Student: One phenylalanine stands out at this site, lying on a strand among hydrophobic side chains from the sheet and a neighbouring helix. The target is a DUF1795 domain-containing protein from Bacillales, or possibly one domain of it, with this sequence: MEMARMDESIIGMLNELSGEDAQPAAIRFGPKGKNRLDVVNKSFITVGEEKIPMEDKRVLNDLVQIRIPKTFSIMSPEVAALKYPSERRPSLIFTNETASINLAFTYTESKLTDSPAQLKAFMDVMKQVLRRTQPLARWQEEGIREIAGTSVGFFEFVAPALDTDIYNLISFVSLQGRALLCTFNCTEQELSDWKPVGWGIMDSLSLVSTNSDENGKGEGKI

The starting design is a 63-residue minibinder: DYEGVLDAARALTAAASAGQGLDDRDVDRRLSSALDELEPEPDDFSPGAQEVIRSLVREHRSR

Folding the sequences together gives this model.
Amino acid sequence: MEMARMDESIIGMLNELSGEDAQPAAIRFGPKGKNRLDVVNKSFITVGEEKIPMEDKRVLNDLVQIRIPKTFSIMSPEVAALKYPSERRPSLIFTNETASINLAFTYTESKLTDSPAQLKAFMDVMKQVLRRTQPLARWQEEGIREIAGTSVGFFEFVAPALDTDIYNLISFVSLQGRALLCTFNCTEQELSDWKPVGWGIMDSLSLVSTNSDENGKGEGKI
Amino acid sequence: DYEGVLDAARALTAAASAGQGLDDRDVDRRLSSALDELEPEPDDFSPGAQEVIRSLVREHRSR
């Protein structure tokens, strides 16, 4: 008697526990849903055939913490001018060795409170801007999520670029009353392997608390 | 807050254009064209977004 049948839910559970994707088919995402942090919350992740060390890094005067590949470095001014010829480009860009995968931050002057309603209004305006400045984009998901007690808005799309199509995942969050943009992009060729990682990186984003807001009230925590 | 939202719109336009070869003139042109085409009645259903859009359109036209 043969019992080679394996339940698909058991296979999904084993993949989650191992932290590796056992199904390298054409398009694979990490586990669907709200727990993509597990993709990057390891000392090493496996992307394609590479093992990539991960680290927690504080950026923006230690106000933001995010988990990124240790192999990423700050993009040089020369490469930044090629990838983003505009001086309005993100002021902080982490990139891989070939500058094909980027994680960038822009701290804007736009007032934005940590209010889902205000974030929604802000994102609706930004969506109209994006649709008109990126008329050839192929839109994927958008929405607002709660990450570590913070409302985070996002847009996800693929747009043509000079050499290839580029996948974009852009997150919006209130940082000290102003809008912070965090952008992850990679080539369409890298998308299958890197989309789960990009989502994991975004899910790892946390705002380092200004303890005076919470610790100053101390006893109100309960 | 027109100036802050415009700053965010410029930043978004630049950040979303990686690998597209858009310099400052290209970014400004695309954003100006986008602002010319903003609908007073946007597709979304957020009342806050409609108020911001009306403010952007008004200020853009006055400049």
């Amino acid at each position: 008697m043969e019992m080679a049948r394996m339940d698909e839910s058991i296979i999904g559970m084993l993949n989650e526990l191992s932290g590796e994707d056992a199904q390298p088919a054409a398009i694979r995402f990490g586990p669907k849903g709200k727990n993509r942090l597990d993709v990057v919350n390891k000392s090493f992740i496996t992307v394609g055939e590479e093992k990539i060390p991960m680290e927690d890094k504080r950026v923006l005067n230690d106000l933001v913490q995010i988990r990124i590949p240790k192999t990423f470095s700050i993009m040089s001014p020369e490469v930044a001018a090629l990838k983003y010829p505009s001086e309005r480009r993100p002021s902080l860009i982490f990139t891989n060795e070939t500058a094909s995968i980027n994680l960038a931050f822009t701290y804007t002057e736009s007032k934005l409170t940590d209010s889902p309603a205000q974030l929604k209004a802000f994102m609706d305006v930004m969506k109209q801007v994006l649709r008109r400045t990126q008329p050839l984009a192929r839109w994927q998901e958008e929405g607002i999520r709660e990450i570590a007690g913070t409302s985070v808005g996002f847009f996800e799309f693929v747009a043509p670029a000079l050499d290839t199509d580029i996948y974009n995942l852009i997150s919006f969050v209130s940082l000290q009353g102003r809008a912070l943009l965090c952008t992850f992009n990679c080539t369409e060729q890298e998308l299958s392997d890197w989309k789960p990682v990009g989502w994991g990186i975004m899910d790892s984003l946390s705002l380092v608390s200004t303890n005076s807001d919470e610790n100053g009230k101390g006893e109100g925590k309960i | 807050d027109y100036e802050g939202v415009l700053d965010a719109a410029r930043a978004l336009t630049a950040a979303a254009s990686a690998g597209q070869g858009l310099d400052d003139r290209d970014v400004d042109r695309r954003l100006s064209s986008a602002l010319d085409e903003l609908e007073p009645e946007p597709d979304d259903f957020s009342p806050g977004a409609q108020e911001v859009i009306r403010s952007l359109v008004r200020e853009h036209r006055s400049r």

How do they fit together?

Tutor: The structures and outcomes here are all computational predictions, not experimental measurements. That phenylalanine is the target's Phe172, and with Met126, Leu130, Ile170 and Leu181 it forms a pocket for Leu12 on the binder's first helix. The binder's other two helices lie against the target helix running from Gln118 to Thr133. Each mutant is compared with the reference, the best design so far.

Student: What does L12K/Q20K/G48S do?

Tutor: It scores far below the starting design. The binder shifts to another pose, with Lys12 out of the pocket. Lys20 lacks the glutamine's hydrogen bond to target Gln134, while Ser48 finds one to target Glu109. The cost of burying a charge at position 12 is a likely cause, though three substitutions are involved.

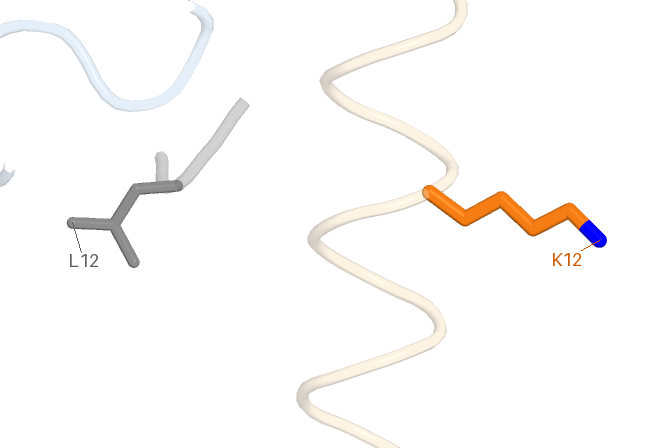
L12K, with the old binder overlaid on the new pose and no target residue near enough to draw; close-ups show old side chains in gray, new ones in orange and target residues in blue. In every panel, a dashed line is a polar contact in that particular model; the text follows the consensus of the predictions, so the two can differ.

Student: And E39D/D43I?

Tutor: That is predicted to be neutral. Glu39, on the binder's second helix, only grazes target Gln128, and the shorter aspartate has no lasting contact. Loop position 43 stays clear of the target with either side chain.

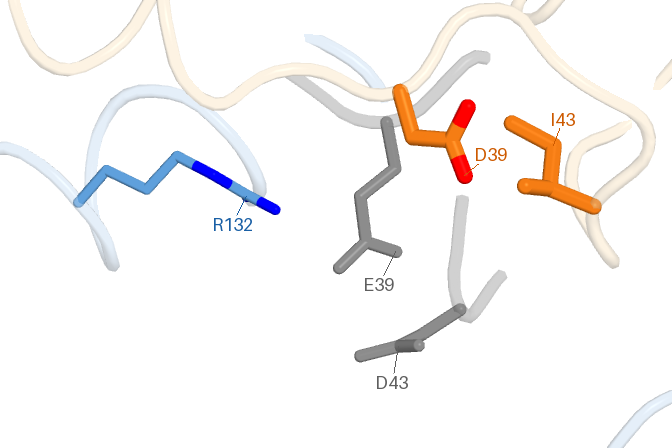
E39D/D43I, with target Arg132.

Student: How does D7E/A8E/A49R fare?

Tutor: It scores level with the reference. In the first helix, Glu7 keeps a hydrogen bond to the backbone of target Glu109, and Glu8 adds one to target Thr108 while reaching Phe172. Arg49 trades packing on the target's Ala121 and Asp124 for a hydrogen bond to Gln128. Binder Ala9 and Ala16 lose contacts, so gains and losses may cancel.

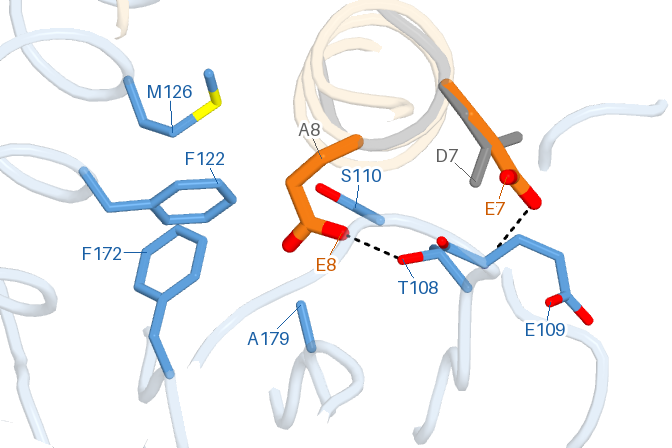
D7E and A8E, with target residues including Thr108, Glu109, Phe122 and Phe172.

Student: What about A15N/D23T?

Tutor: No change in binding is predicted. Asn15 rests on target Pro90, as the alanine does, and adds a hydrogen bond to Thr106, which may only repay the cost of taking the amide out of water. Binder position 23 stays at the fringe.

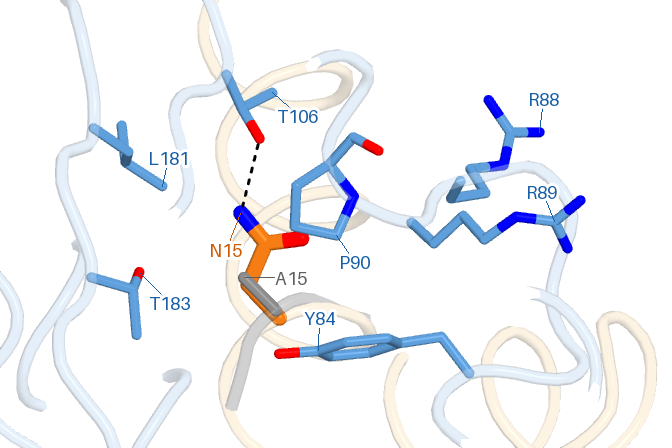
A15N, with target residues including Pro90 and Thr106.

Student: And L12K/G19R/L31K?

Tutor: It is predicted to diminish binding severely. The pose changes, and none of the three new residues holds a contact. Leu12's packing is gone, as are the backbone hydrogen bonds from binder Gly19 to the target's Lys83 and Leu162. Both mutants with Lys12 are displaced, which points to the pocket, although losing a flexible loop glycine could also hurt.

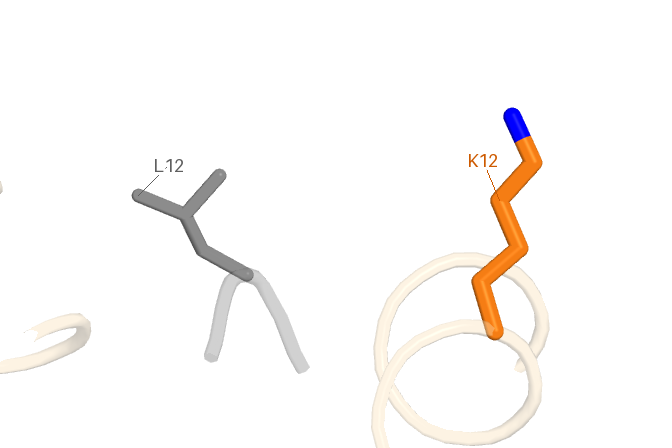
L12K, with the old binder overlaid on the new pose and no target residue close enough to show.

Student: What happens with F45D/R63Q?

Tutor: This mutant scores above the reference and replaces it. Phe45, in the loop before the binder's third helix, has no stable contact, whereas Asp45 hydrogen-bonds to target Gln128, despite the like charge of target Asp124 nearby. The backbone of binder Glu39 also bonds to Gln128, and binder Glu41 forms a salt bridge with target Arg132. Position 63 makes no contact either way, so Asp45 is the likelier contributor, though it isn't tested alone.

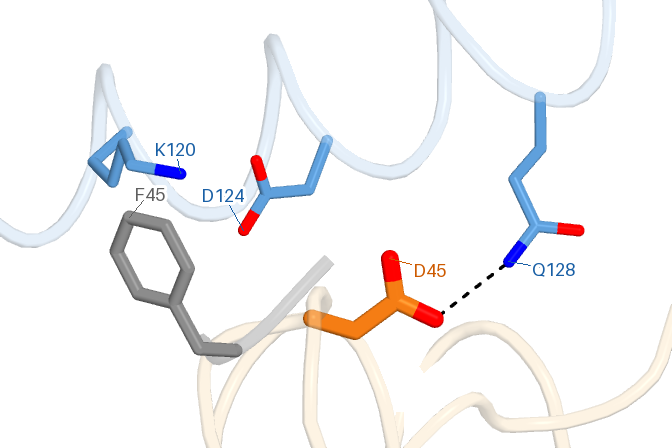
F45D, with target Lys120, Asp124 and Gln128.

Student: With those carried forward, what does Y2F/T13V do?

Tutor: It is predicted to be deleterious. Neither aromatic residue at position 2 settles on the target, and Val13 touches target Thr133 just as the threonine does. Further away, the binder's Glu39, Glu41 and Ser46 lose polar links to the target helix. The local contacts don't explain why.

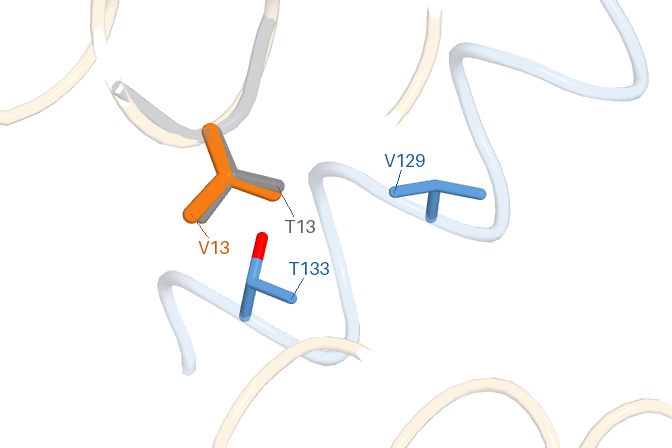
T13V, with target Val129 and Thr133.

Student: How about L38F/V52M/L56M?

Tutor: It falls far below the reference. The larger side chains, on the binder's second and third helices, touch more of the target: Phe38 adds Val129, Met52 adds Ala121 and Met56 settles on Val125. Yet the binder's Glu39, Glu41 and Asp45 lose their bonds to the target's Gln128 and Arg132. The combined bulk may keep the helices from seating closely.

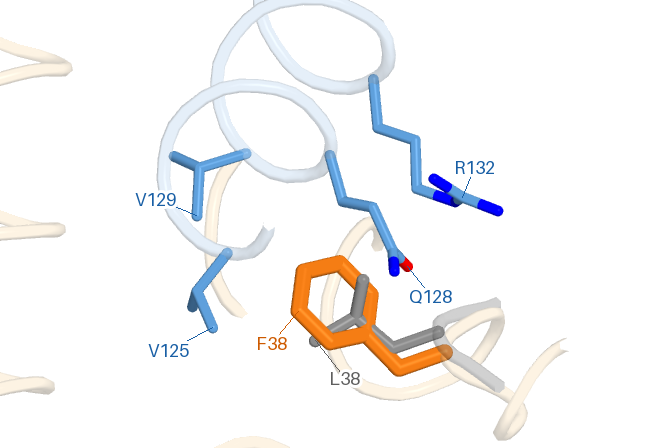
L38F, with target Val125, Gln128, Val129 and Arg132.

Student: And Y2F/P42I/H60F?

Tutor: It is predicted to boost binding, and becomes the reference. Phe2 now lies against target Gln118. Binder Glu3 takes over from Asp1 at target Lys111, making a backbone hydrogen bond and a salt bridge. Ile42 and Phe60 have no lasting target contact, but might influence the binder's own fold. Since Y2F also appears in a mutant that scores lower, it can't take the credit alone.

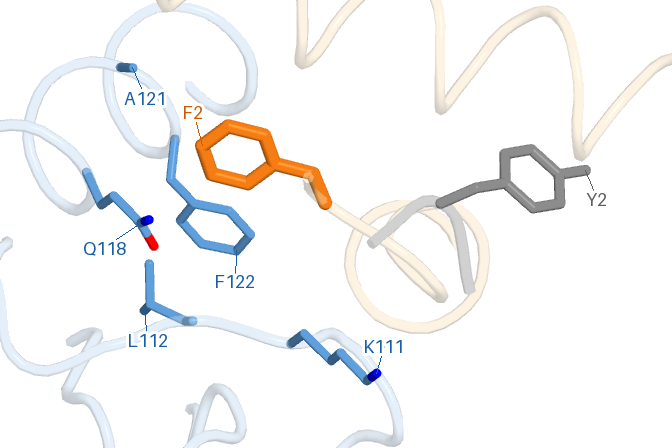
Y2F, with the old binder overlaid on the new pose and target residues including Lys111 and Gln118.

Student: What does A15N/D43E do on this background?

Tutor: The predicted effect is neutral. Asn15 again keeps target Pro90 and bonds to Thr106, while Glu43 stays off the interface. In two backgrounds, then, that extra hydrogen bond comes with no net gain.

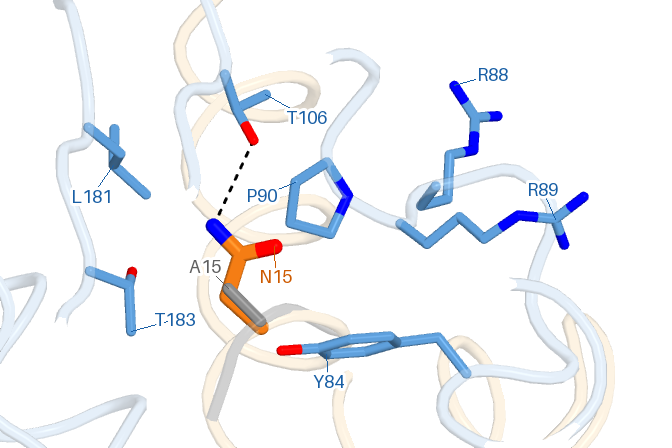
A15N, with target residues including Arg88, Pro90 and Thr106.

Student: And L12T/A34S?

Tutor: This pair is predicted to be strongly deleterious. Thr12 still touches the target's Met126, Leu130 and Phe172 but no longer reaches Ile170 or Leu181. Ser34 keeps the alanine's contact with target Arg132, and the binder's Phe2 and Glu3 lose their hold. A short, polar side chain underfilling the hydrophobic pocket is the most plausible cause.

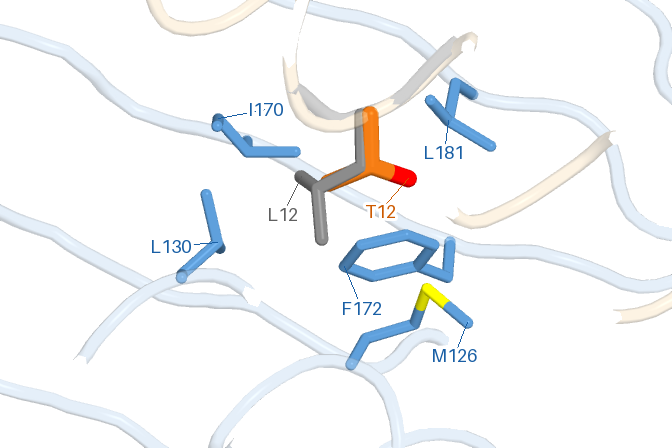
L12T, with target Met126, Leu130, Ile170, Phe172 and Leu181.

Student: How does A49I/V52I/I53S compare?

Tutor: It scores about the same as the reference. Along the binder's third helix, Ile49 packs against the target's Ala121 and Asp124, and Ile52 adds Phe122, but Ser53 nearly lets go of Val125. Binder Asp45 also loses its bond to target Gln128. This face seems to tolerate some redistribution of bulk.

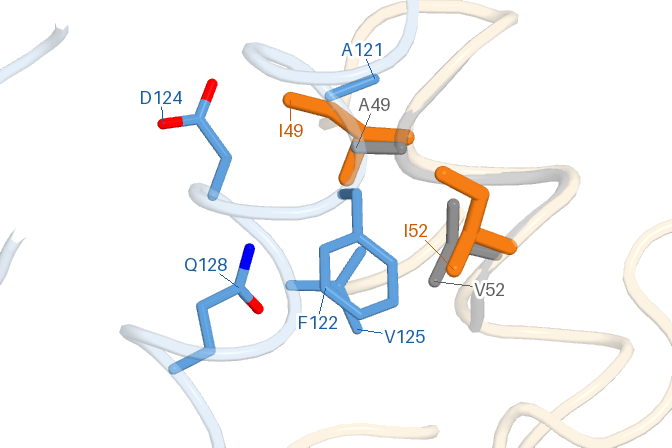
A49I and V52I, with target residues including Ala121, Phe122, Asp124 and Val125.

Student: What about F2K/R10V/A16M?

Tutor: A large drop in binding is predicted. Met16, on the first helix, reaches a mostly hydrophobic patch including the target's Leu130, Phe157 and Ile170, and Val10 removes a like charge beside target Arg88. Both look favorable, but Lys2 gives up target Gln118, and binder Glu3 detaches from Lys111. The lysine may repel that target lysine, or the methionine may push the helix out of place.

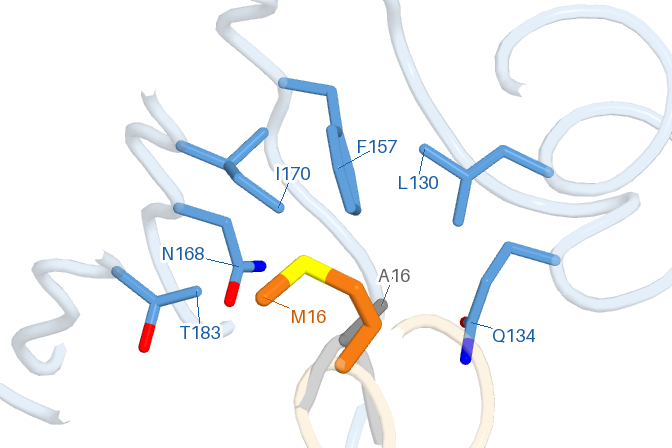
A16M, with target residues including Leu130, Gln134, Phe157 and Ile170.

Student: And A18Y/L22K/R30V?

Tutor: The mutant ties with the reference. In the loop after the first helix, Tyr18 extends the alanine's contact with target Tyr84 to Lys83, Ile166 and Asn185, and bonds to the backbone of Ala99. Lys22 keeps the backbone hydrogen bond to target Ser86, which needs no particular side chain. Val30 can't make the arginine's bond to target Thr133, and binder Glu3 loses its salt bridge, perhaps offsetting the tyrosine.

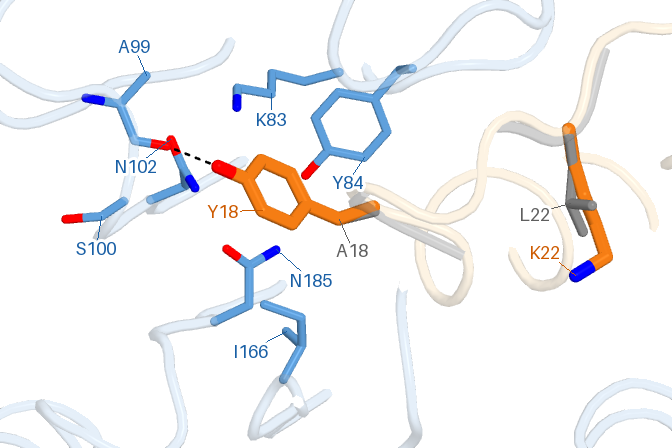
A18Y and L22K, with target residues including Lys83, Tyr84, Ile166 and Asn185.

Student: What does R10A/D24H/V27A do?

Tutor: It scores far below the reference. Asp24, early in the binder's second helix, hydrogen-bonds to target Ser86 and the backbone of Glu87, whereas His24 only brushes that loop. Ala10 still touches target Arg88, Ala27 stays peripheral, and the binder's Phe2 and Glu3 lose contacts. The lost aspartate is a reasonable suspect, but so is Arg10, since both mutants that remove it do badly.

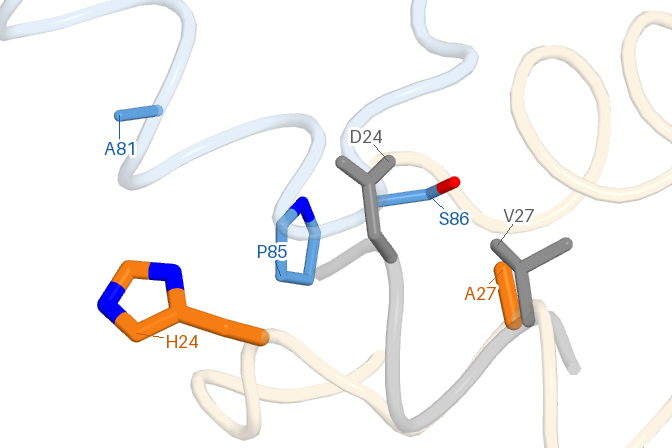
D24H and V27A, with the old binder overlaid on the new pose and target Ala81, Pro85 and Ser86.

Student: How about Q20V/D45Q?

Tutor: Predicted binding holds steady. Val20 stays against target Ala161 but can't hydrogen-bond to Gln134 or Pro160. Binder Ser17 picks up Gln134, which may compensate. Gln45 keeps the bond to target Gln128, suggesting that position 45 needs no negative charge.

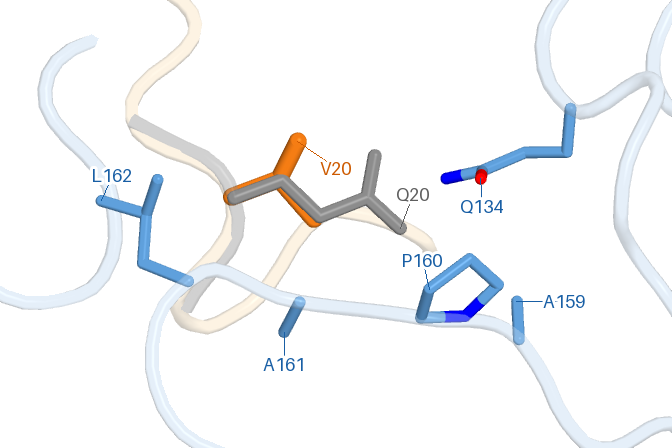
Q20V, with target residues including Gln134, Pro160 and Ala161.

Student: And F2S/A16V/L22W?

Tutor: It is predicted to diminish binding sharply. Val16 gains the target's Phe157 and Ile170, and Trp22 preserves the backbone bond to Ser86. Ser2 has no stable contact, however, and binder Glu3 again leaves target Lys111. Both mutants that enlarge Ala16 also remove Phe2, so crowding at one position can't be separated from lost packing at the other.

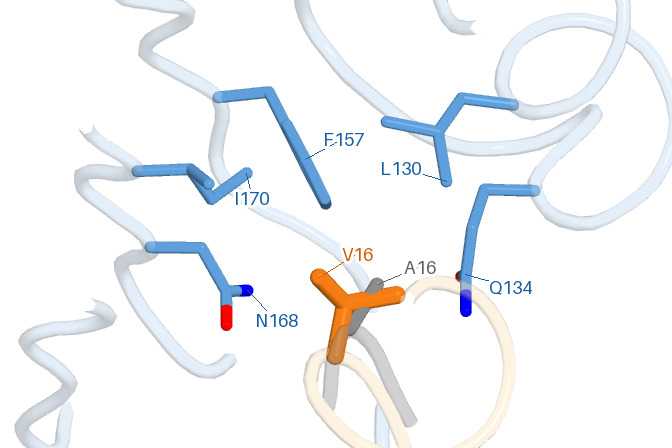
A16V, with target residues including Leu130, Phe157 and Ile170.

Student: Which design is best overall?

Tutor: The reference carrying Y2F/P42I/F45D/H60F/R63Q. It scores far above the start, and its interface is predicted with confidence: DFEGVLDAARALTAAASAGQGLDDRDVDRRLSSALDELEPEIDDDSPGAQEVIRSLVREFRSQ

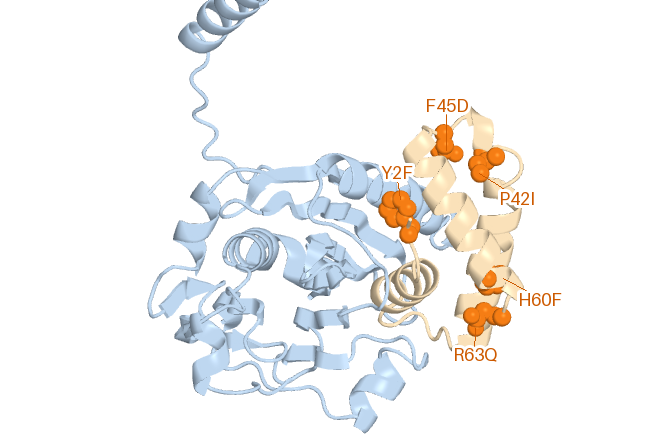
The final complex, with the target in pale blue, the binder in pale orange and side chains that differ from the start as orange spheres.

Student: So what does this target want from a binder?

Tutor: Chiefly, the predictions favor leucine at binder position 12, filling the hydrophobic pocket around target Phe172. At the N-terminus, they favor Phe2 against target Gln118, with Glu3 beside Lys111. Along the target's loops, they favor keeping the binder's Gly19 and Asp24 for their hydrogen bonds. Against the target helix, they favor moderately sized aliphatic residues at binder positions 38 and 52, and a polar one at 45, aspartate or glutamine, within reach of Gln128.

They disfavor a charged or small polar residue at position 12 and enlarging 38, 52 and 56 together. Replacing Arg10 or enlarging Ala16 also calls for caution, although all these lessons come from combined substitutions. Extra contacts, like those of the binder's Asn15 or Tyr18, don't guarantee a predicted gain, so check what each substitution costs elsewhere in the interface.